# Designing an antibody against a Streptomyces MarR family protein

An asparagine in a short loop between two strands marks this site on a Streptomyces MarR family protein. Both chains of the starting antibody Fv hydrogen-bond to it.

Target sequence: MSTEQVGTLIHDTELLASCRVVGVHMLLCPQPQTAVQLSKDLGMDRLTVTNALKTLEPRGLVSKDQNGLWIGKPSEPAE

Starting antibody: VH: EVKLVESGGGLVAPGGSLKLSCAASGFTVDDYNFSWVRQTPEKRLEWVAYIEDDGDPTYYPDTVKGRFTISRDNAKNTLYLQMSSLKSEDTAIYYCIRHESHKSYWGQGTTLTVSS VL: DVLMTQTPLSLPVSLGDQASISCRSSQTLLDKYGFTYLEWYLQKPGQSPKLLIYRASNRASGVPDRFSGSGSGTDFTLKISRVEAEDLGVYYCFQANAKPSTFGGGTKLEIK

All structures here are generated by a model, and their effects on binding are computed rather than measured. Antibody residues are marked HC (heavy chain) or LC (light chain) and numbered sequentially along each chain. Unmarked residues, such as that asparagine, Asn67, are the target's. Each mutant is made from the parent sequence, the best design so far.

1. LC Tyr33 lies against Ser63, Asp65 and Ile71, LC Phe35 covers Gln31, Pro32 and Ile71, and the LC Ala96 backbone hydrogen-bonds to Asn67. What follows from changing LC tyrosine 33 to glutamate, LC phenylalanine 35 to isoleucine and LC alanine 96 to leucine? Predicted binding is weaker. LC Leu96 keeps the bond and adds packing, but LC Glu33 only grazes Lys73 and LC Ile35 misses Gln31. Losing both rings probably outweighs the gain.

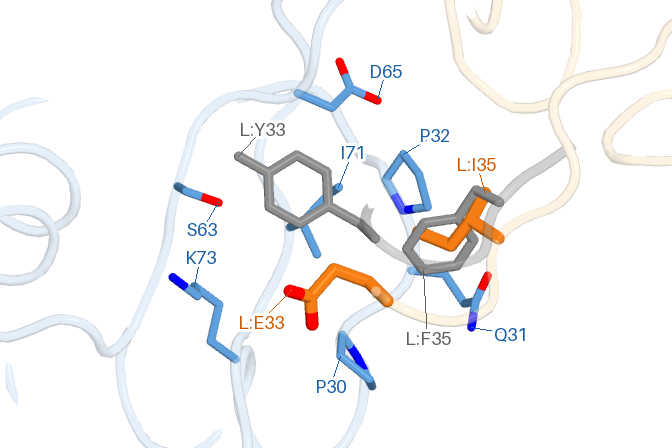
LC phenylalanine 35 to isoleucine and LC tyrosine 33 to glutamate, with old side chains gray, new ones orange, and target residues including Pro32 and Ile71 blue. Dashes in these pictures mark polar contacts in a single prediction; the text follows the consensus of the predictions, so the two can differ.

2. HC Asn33 and HC Tyr50 hydrogen-bond to the Asn67 backbone, while LC Arg55 rests on Pro32. What about HC asparagine 33 to phenylalanine, HC tyrosine 50 to threonine and LC arginine 55 to glycine? This mutant scores far below the parent sequence. HC Phe33 meets Thr34, Asn67, Gly68 and Leu69, but that apparently cannot replace both hydrogen bonds and the arginine's contact.

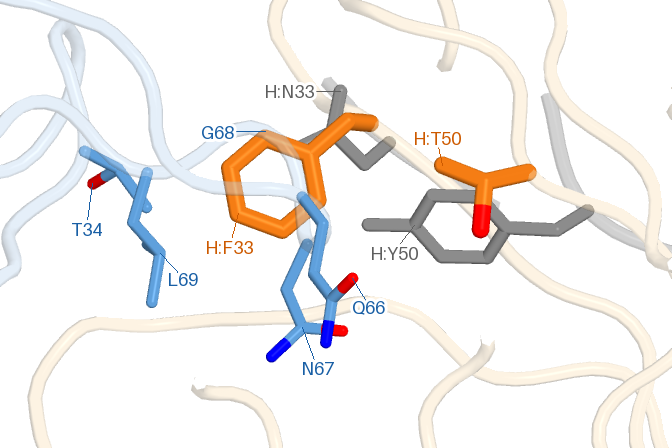
HC asparagine 33 to phenylalanine and HC tyrosine 50 to threonine, near Asn67 and Leu69.

3. HC His102 only brushes Gln37, and LC Arg55 contacts Pro32. How do HC histidine 102 to leucine and LC arginine 55 to valine fare? They are predicted to diminish binding sharply. No reliable pose emerges, so contacts cannot explain the drop.

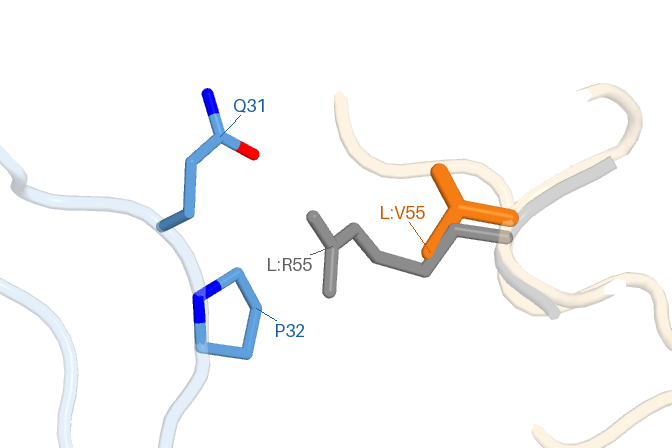
LC arginine 55 to valine, overlaid on the parent pose by Gln31 and Pro32.

4. HC Tyr32 leans on Val36, and HC Asp53 forms a salt bridge with Lys64. What comes of HC tyrosine 32 to arginine with HC aspartate 53 to asparagine? The result is a much poorer predicted binder. Its placement is uncertain, though a more positive surface may suit Arg46 and Lys64 badly.

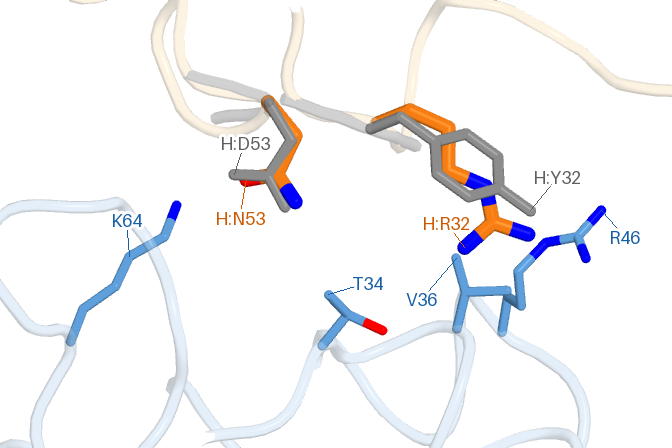
HC tyrosine 32 to arginine and HC aspartate 53 to asparagine, overlaid on the parent pose near Val36 and Lys64.

5. HC Tyr50 holds Asn67, HC Ser101 touches Gln33, and LC Arg55 meets Pro32. Where do HC tyrosine 50 to serine, HC serine 101 to lysine and LC arginine 55 to histidine leave the design? It comes out far behind in the prediction, without a dependable structure. Disturbing separate parts of the interface together may be too much.

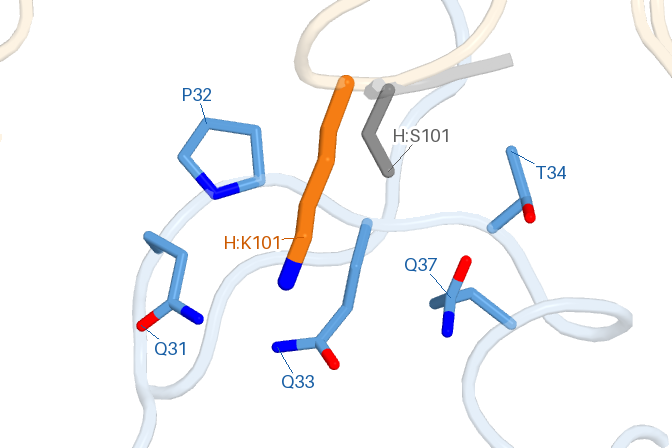
HC serine 101 to lysine, near Gln33, Thr34 and Gln37.

6. HC Asp31 touches Val36 and pairs with Arg46. LC Tyr37 hydrogen-bonds to Asp65, touches Leu69 and shares Pro32 with LC Arg55. What happens with HC aspartate 31 to serine, LC tyrosine 37 to leucine and LC arginine 55 to tyrosine? Predicted binding is much weaker. The geometry is unresolved, but leucine's inability to bond to Asp65 as the tyrosine does could contribute.

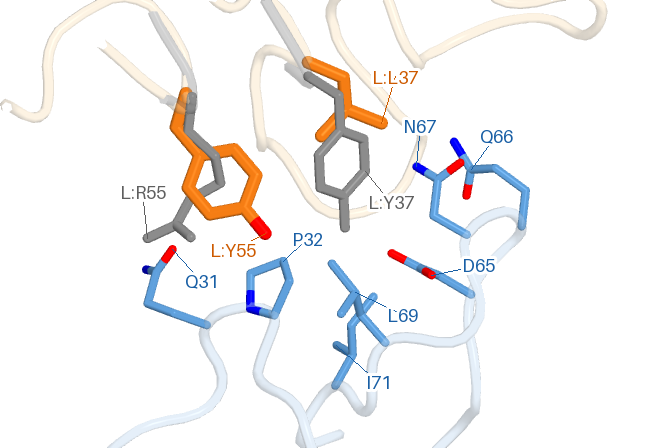
LC tyrosine 37 to leucine and LC arginine 55 to tyrosine, overlaid on the parent pose near Pro32 and Asp65.

7. HC Asp31 offsets the charge of Arg46, and LC Phe35 spans Gln31, Pro32 and Ile71. What is the effect of HC aspartate 31 to tyrosine with LC phenylalanine 35 to tryptophan? The mutant scores about level and is not kept. HC Tyr31 lies against Arg46 without a salt bridge, while LC Trp35 additionally reaches Pro30. Both mutations may be tolerated, or their effects may cancel.

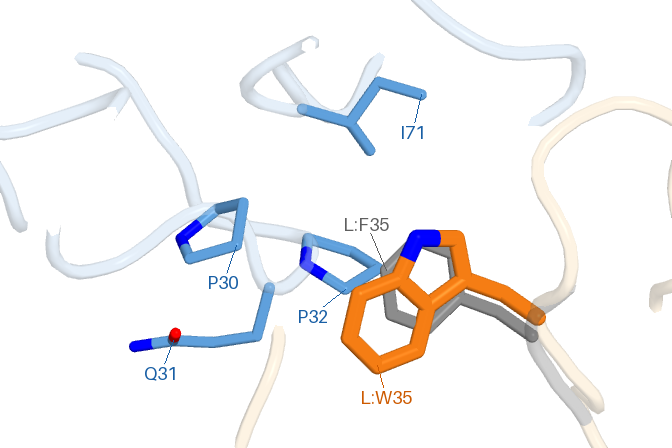
LC phenylalanine 35 to tryptophan, with Pro30, Gln31, Pro32 and Ile71.

8. HC Thr28 has no lasting target contact, LC Arg55 touches Pro32, and LC Ala96 bonds to Asn67 through its backbone. What do HC threonine 28 to phenylalanine, LC arginine 55 to lysine and LC alanine 96 to glycine do? They are predicted to diminish binding greatly, leaving no trustworthy pose. Charge alone may not suffice at LC position 55, though the other mutations could be responsible.

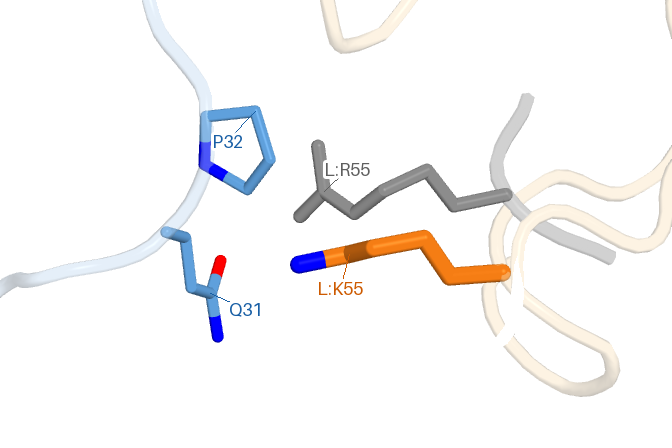
LC arginine 55 to lysine, beside Gln31 and Pro32.

9. HC Tyr32 sits on Val36, and HC His99 skims Thr34. How does HC tyrosine 32 to leucine with HC histidine 99 to asparagine compare? Predicted binding is essentially unchanged, and the parent sequence stays. Both new residues keep the old contacts. Hydrogen bonds appear elsewhere to Arg46, Thr34 and Gln37, perhaps balancing the lost salt bridge between HC Asp31 and Arg46.

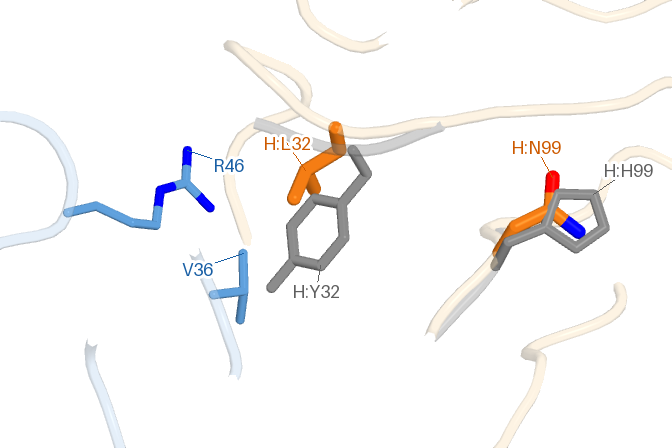
HC tyrosine 32 to leucine and HC histidine 99 to asparagine, with Val36 and Arg46.

10. HC Tyr50 and LC Lys99 bond to the backbones of Asn67 and Gln66 respectively, while HC Glu100 grazes Thr34 and Lys40. What about HC tyrosine 50 to serine, HC glutamate 100 to serine and LC lysine 99 to threonine? This is a far poorer predicted binder. It cannot be placed reliably, but the shorter side chains plausibly fall short of the loop.

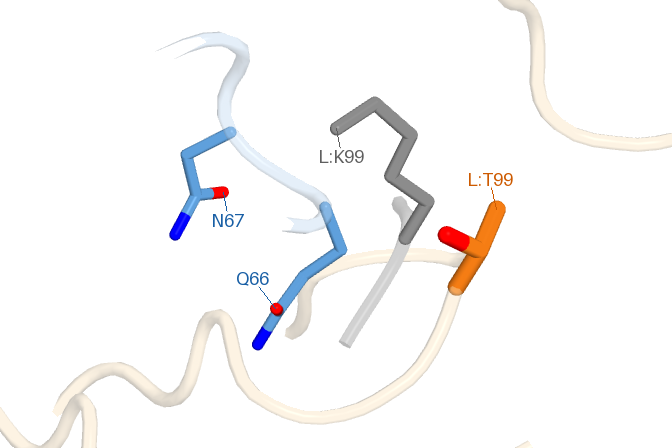
LC lysine 99 to threonine, beside Gln66 and Asn67.

11. LC Phe35 covers Gln31, Pro32 and Ile71, and the LC Asn97 backbone bonds to Gln66. What results from LC phenylalanine 35 to tyrosine with LC asparagine 97 to serine? The mutant comes out ahead in the prediction and becomes the parent sequence. Both positions retain their contacts, and LC Asp31 gains a hydrogen bond to Gln66. The benefit may be indirect, and neither mutation can be credited alone.

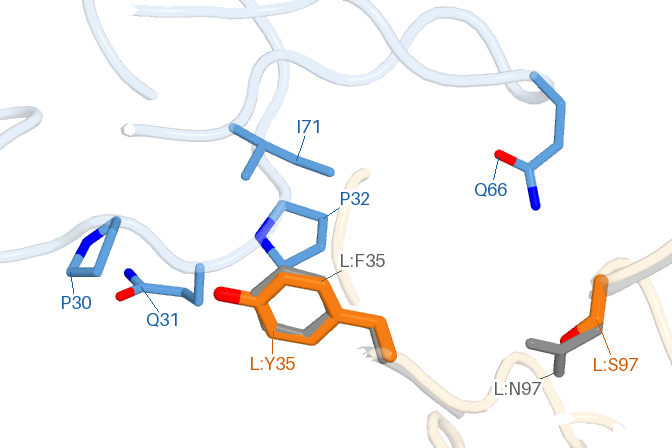
LC phenylalanine 35 to tyrosine and LC asparagine 97 to serine, with Pro32, Gln66 and Ile71.

12. HC Ser101 meets Gln33, while LC Tyr33 and LC Tyr35 cover Ile71 and its neighbors. How does the design respond to HC serine 101 to isoleucine, LC tyrosine 33 to lysine and LC tyrosine 35 to aspartate? It scores far below the parent sequence, with no settled pose. Charged groups probably make poor partners for nonpolar Pro32 and Ile71.

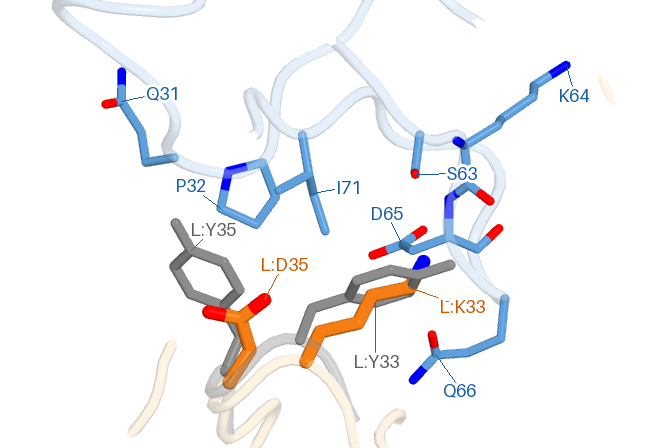
LC tyrosine 33 to lysine and LC tyrosine 35 to aspartate, overlaid on the parent pose near Pro32 and Ile71.

13. HC Glu52 forms a salt bridge with Lys64, LC Tyr33 contacts Ser63, Asp65 and Ile71, and LC Lys99 holds Gln66. What follows from HC glutamate 52 to leucine, LC tyrosine 33 to lysine and LC lysine 99 to asparagine? Predicted binding is far weaker. HC Leu52 rests on Gly68, and both new LC residues scarcely reach the target. A looser grip around the loop is the likely cause.

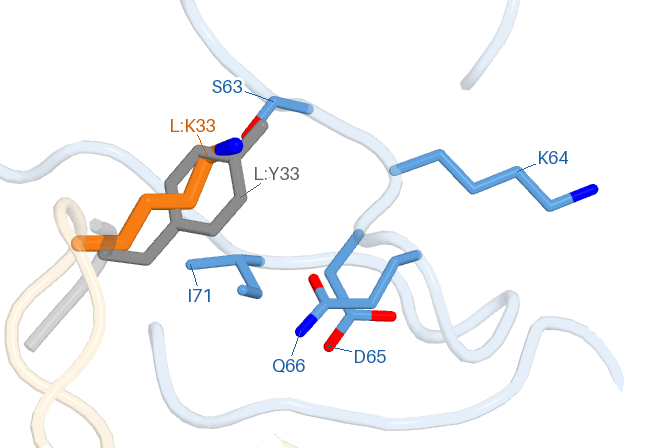
LC tyrosine 33 to lysine, near Ser63, Asp65 and Ile71.

14. HC Glu52 pairs with Lys64, HC His99 now lacks a consistent contact, and LC Tyr33 spans Ser63, Asp65 and Ile71. What about HC glutamate 52 to arginine, HC histidine 99 to tryptophan and LC tyrosine 33 to histidine? Together they are predicted to boost binding, and all three enter the parent sequence. HC Arg52 lies along Lys64, Asn67 and Gly68 and hydrogen-bonds to the Asp65 backbone. HC Trp99 meets Asn67 and Leu69, while LC His33 keeps only Ile71. Fuller enclosure of the loop probably helps, and a new salt bridge from HC Asp54 to Lys64 may ease the repulsion between that lysine and the arginine.

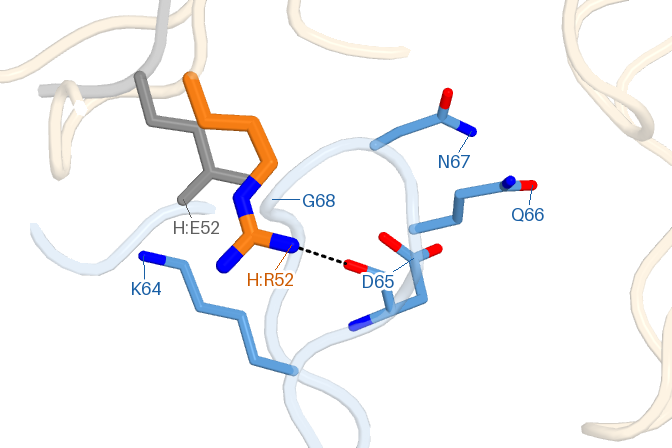
HC glutamate 52 to arginine, with Lys64, Asp65, Asn67 and Gly68.

15. HC Tyr50 presses against Asn67 and bonds to its backbone, and HC Arg52 bonds to the Asp65 backbone. How do HC tyrosine 50 to lysine and HC arginine 52 to leucine fare? The mutant is a poorer predicted binder. HC Lys50 hydrogen-bonds to Asn67 and HC Leu52 touches it, but the Asp65 backbone bond disappears and LC Lys99 loses contacts with Gln66 and Asn67. Those losses may explain the decline.

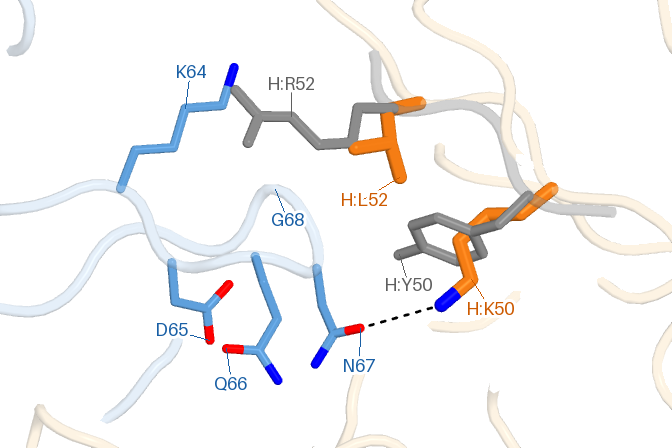
HC arginine 52 to leucine and HC tyrosine 50 to lysine, near Lys64, Asp65 and Asn67.

16. Starting from those same contacts with Asn67 and Asp65, what do HC tyrosine 50 to phenylalanine and HC arginine 52 to lysine do? The mutant comes out behind in the prediction. HC Phe50 still touches Asn67 but lacks the hydroxyl for its backbone. HC Lys52 keeps the Asp65 bond and Gly68 contact, yet no longer lies against Lys64 or Asn67. The hydroxyl, arginine's broad tip or both seem to matter.

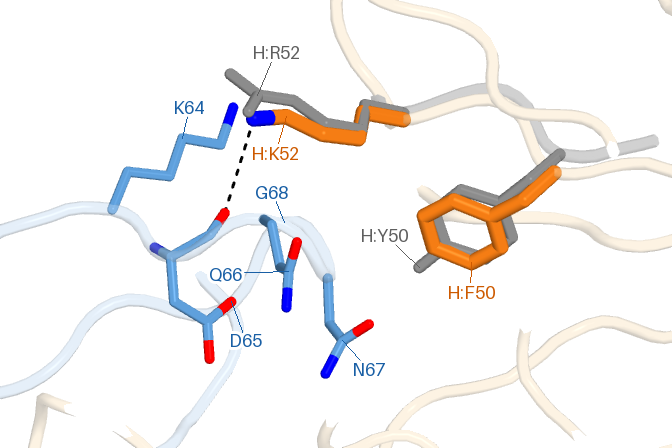
HC arginine 52 to lysine and HC tyrosine 50 to phenylalanine, near Asp65, Asn67 and Gly68.

The best design is mutant 14, a far better predicted binder than the start, with a confidently modelled interface. It carries HC Arg52, HC Trp99, LC His33, LC Tyr35 and LC Ser97.

Final antibody: VH: EVKLVESGGGLVAPGGSLKLSCAASGFTVDDYNFSWVRQTPEKRLEWVAYIRDDGDPTYYPDTVKGRFTISRDNAKNTLYLQMSSLKSEDTAIYYCIRWESHKSYWGQGTTLTVSS VL: DVLMTQTPLSLPVSLGDQASISCRSSQTLLDKHGYTYLEWYLQKPGQSPKLLIYRASNRASGVPDRFSGSGSGTDFTLKISRVEAEDLGVYYCFQASAKPSTFGGGTKLEIK

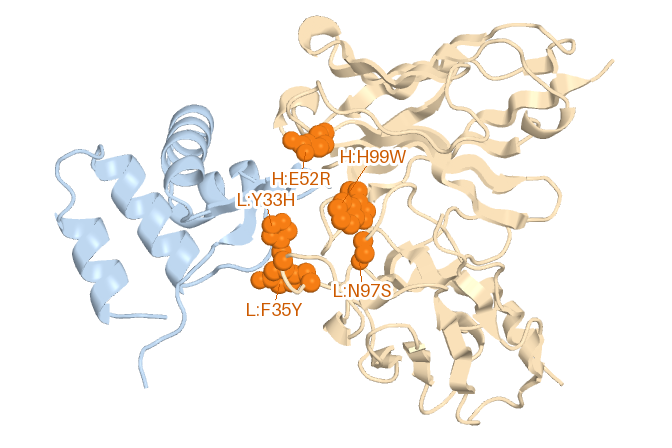
The whole final complex, with the target pale blue, the antibody pale orange and side chains that differ from the start as orange spheres.

The predictions favor a binder that surrounds the stretch from Lys64 to Leu69 and hydrogen-bonds to its backbone. Because every mutant combines mutations, preferences at single positions remain inferences. Around Asn67, the favored set is HC Asn33 and HC Tyr50 for hydrogen bonds, HC Arg52 and LC Lys99 for long polar reach, and HC Trp99 for broad packing. Acidic HC Asp53 and HC Asp54 complement Lys64, and LC Tyr37 bonds to Asp65.

Over Pro32 and Ile71, the predictions favor rings at LC positions 33 and 35 and arginine at LC position 55. HC positions 31 and 32, near Val36 and Arg46, accept some substitutions. The changes to avoid are those seen only in poorer predicted binders, especially replacing HC Tyr50 or LC Arg55, shortening LC Lys99, and putting acidic residues or lysine in place of the rings over Ile71.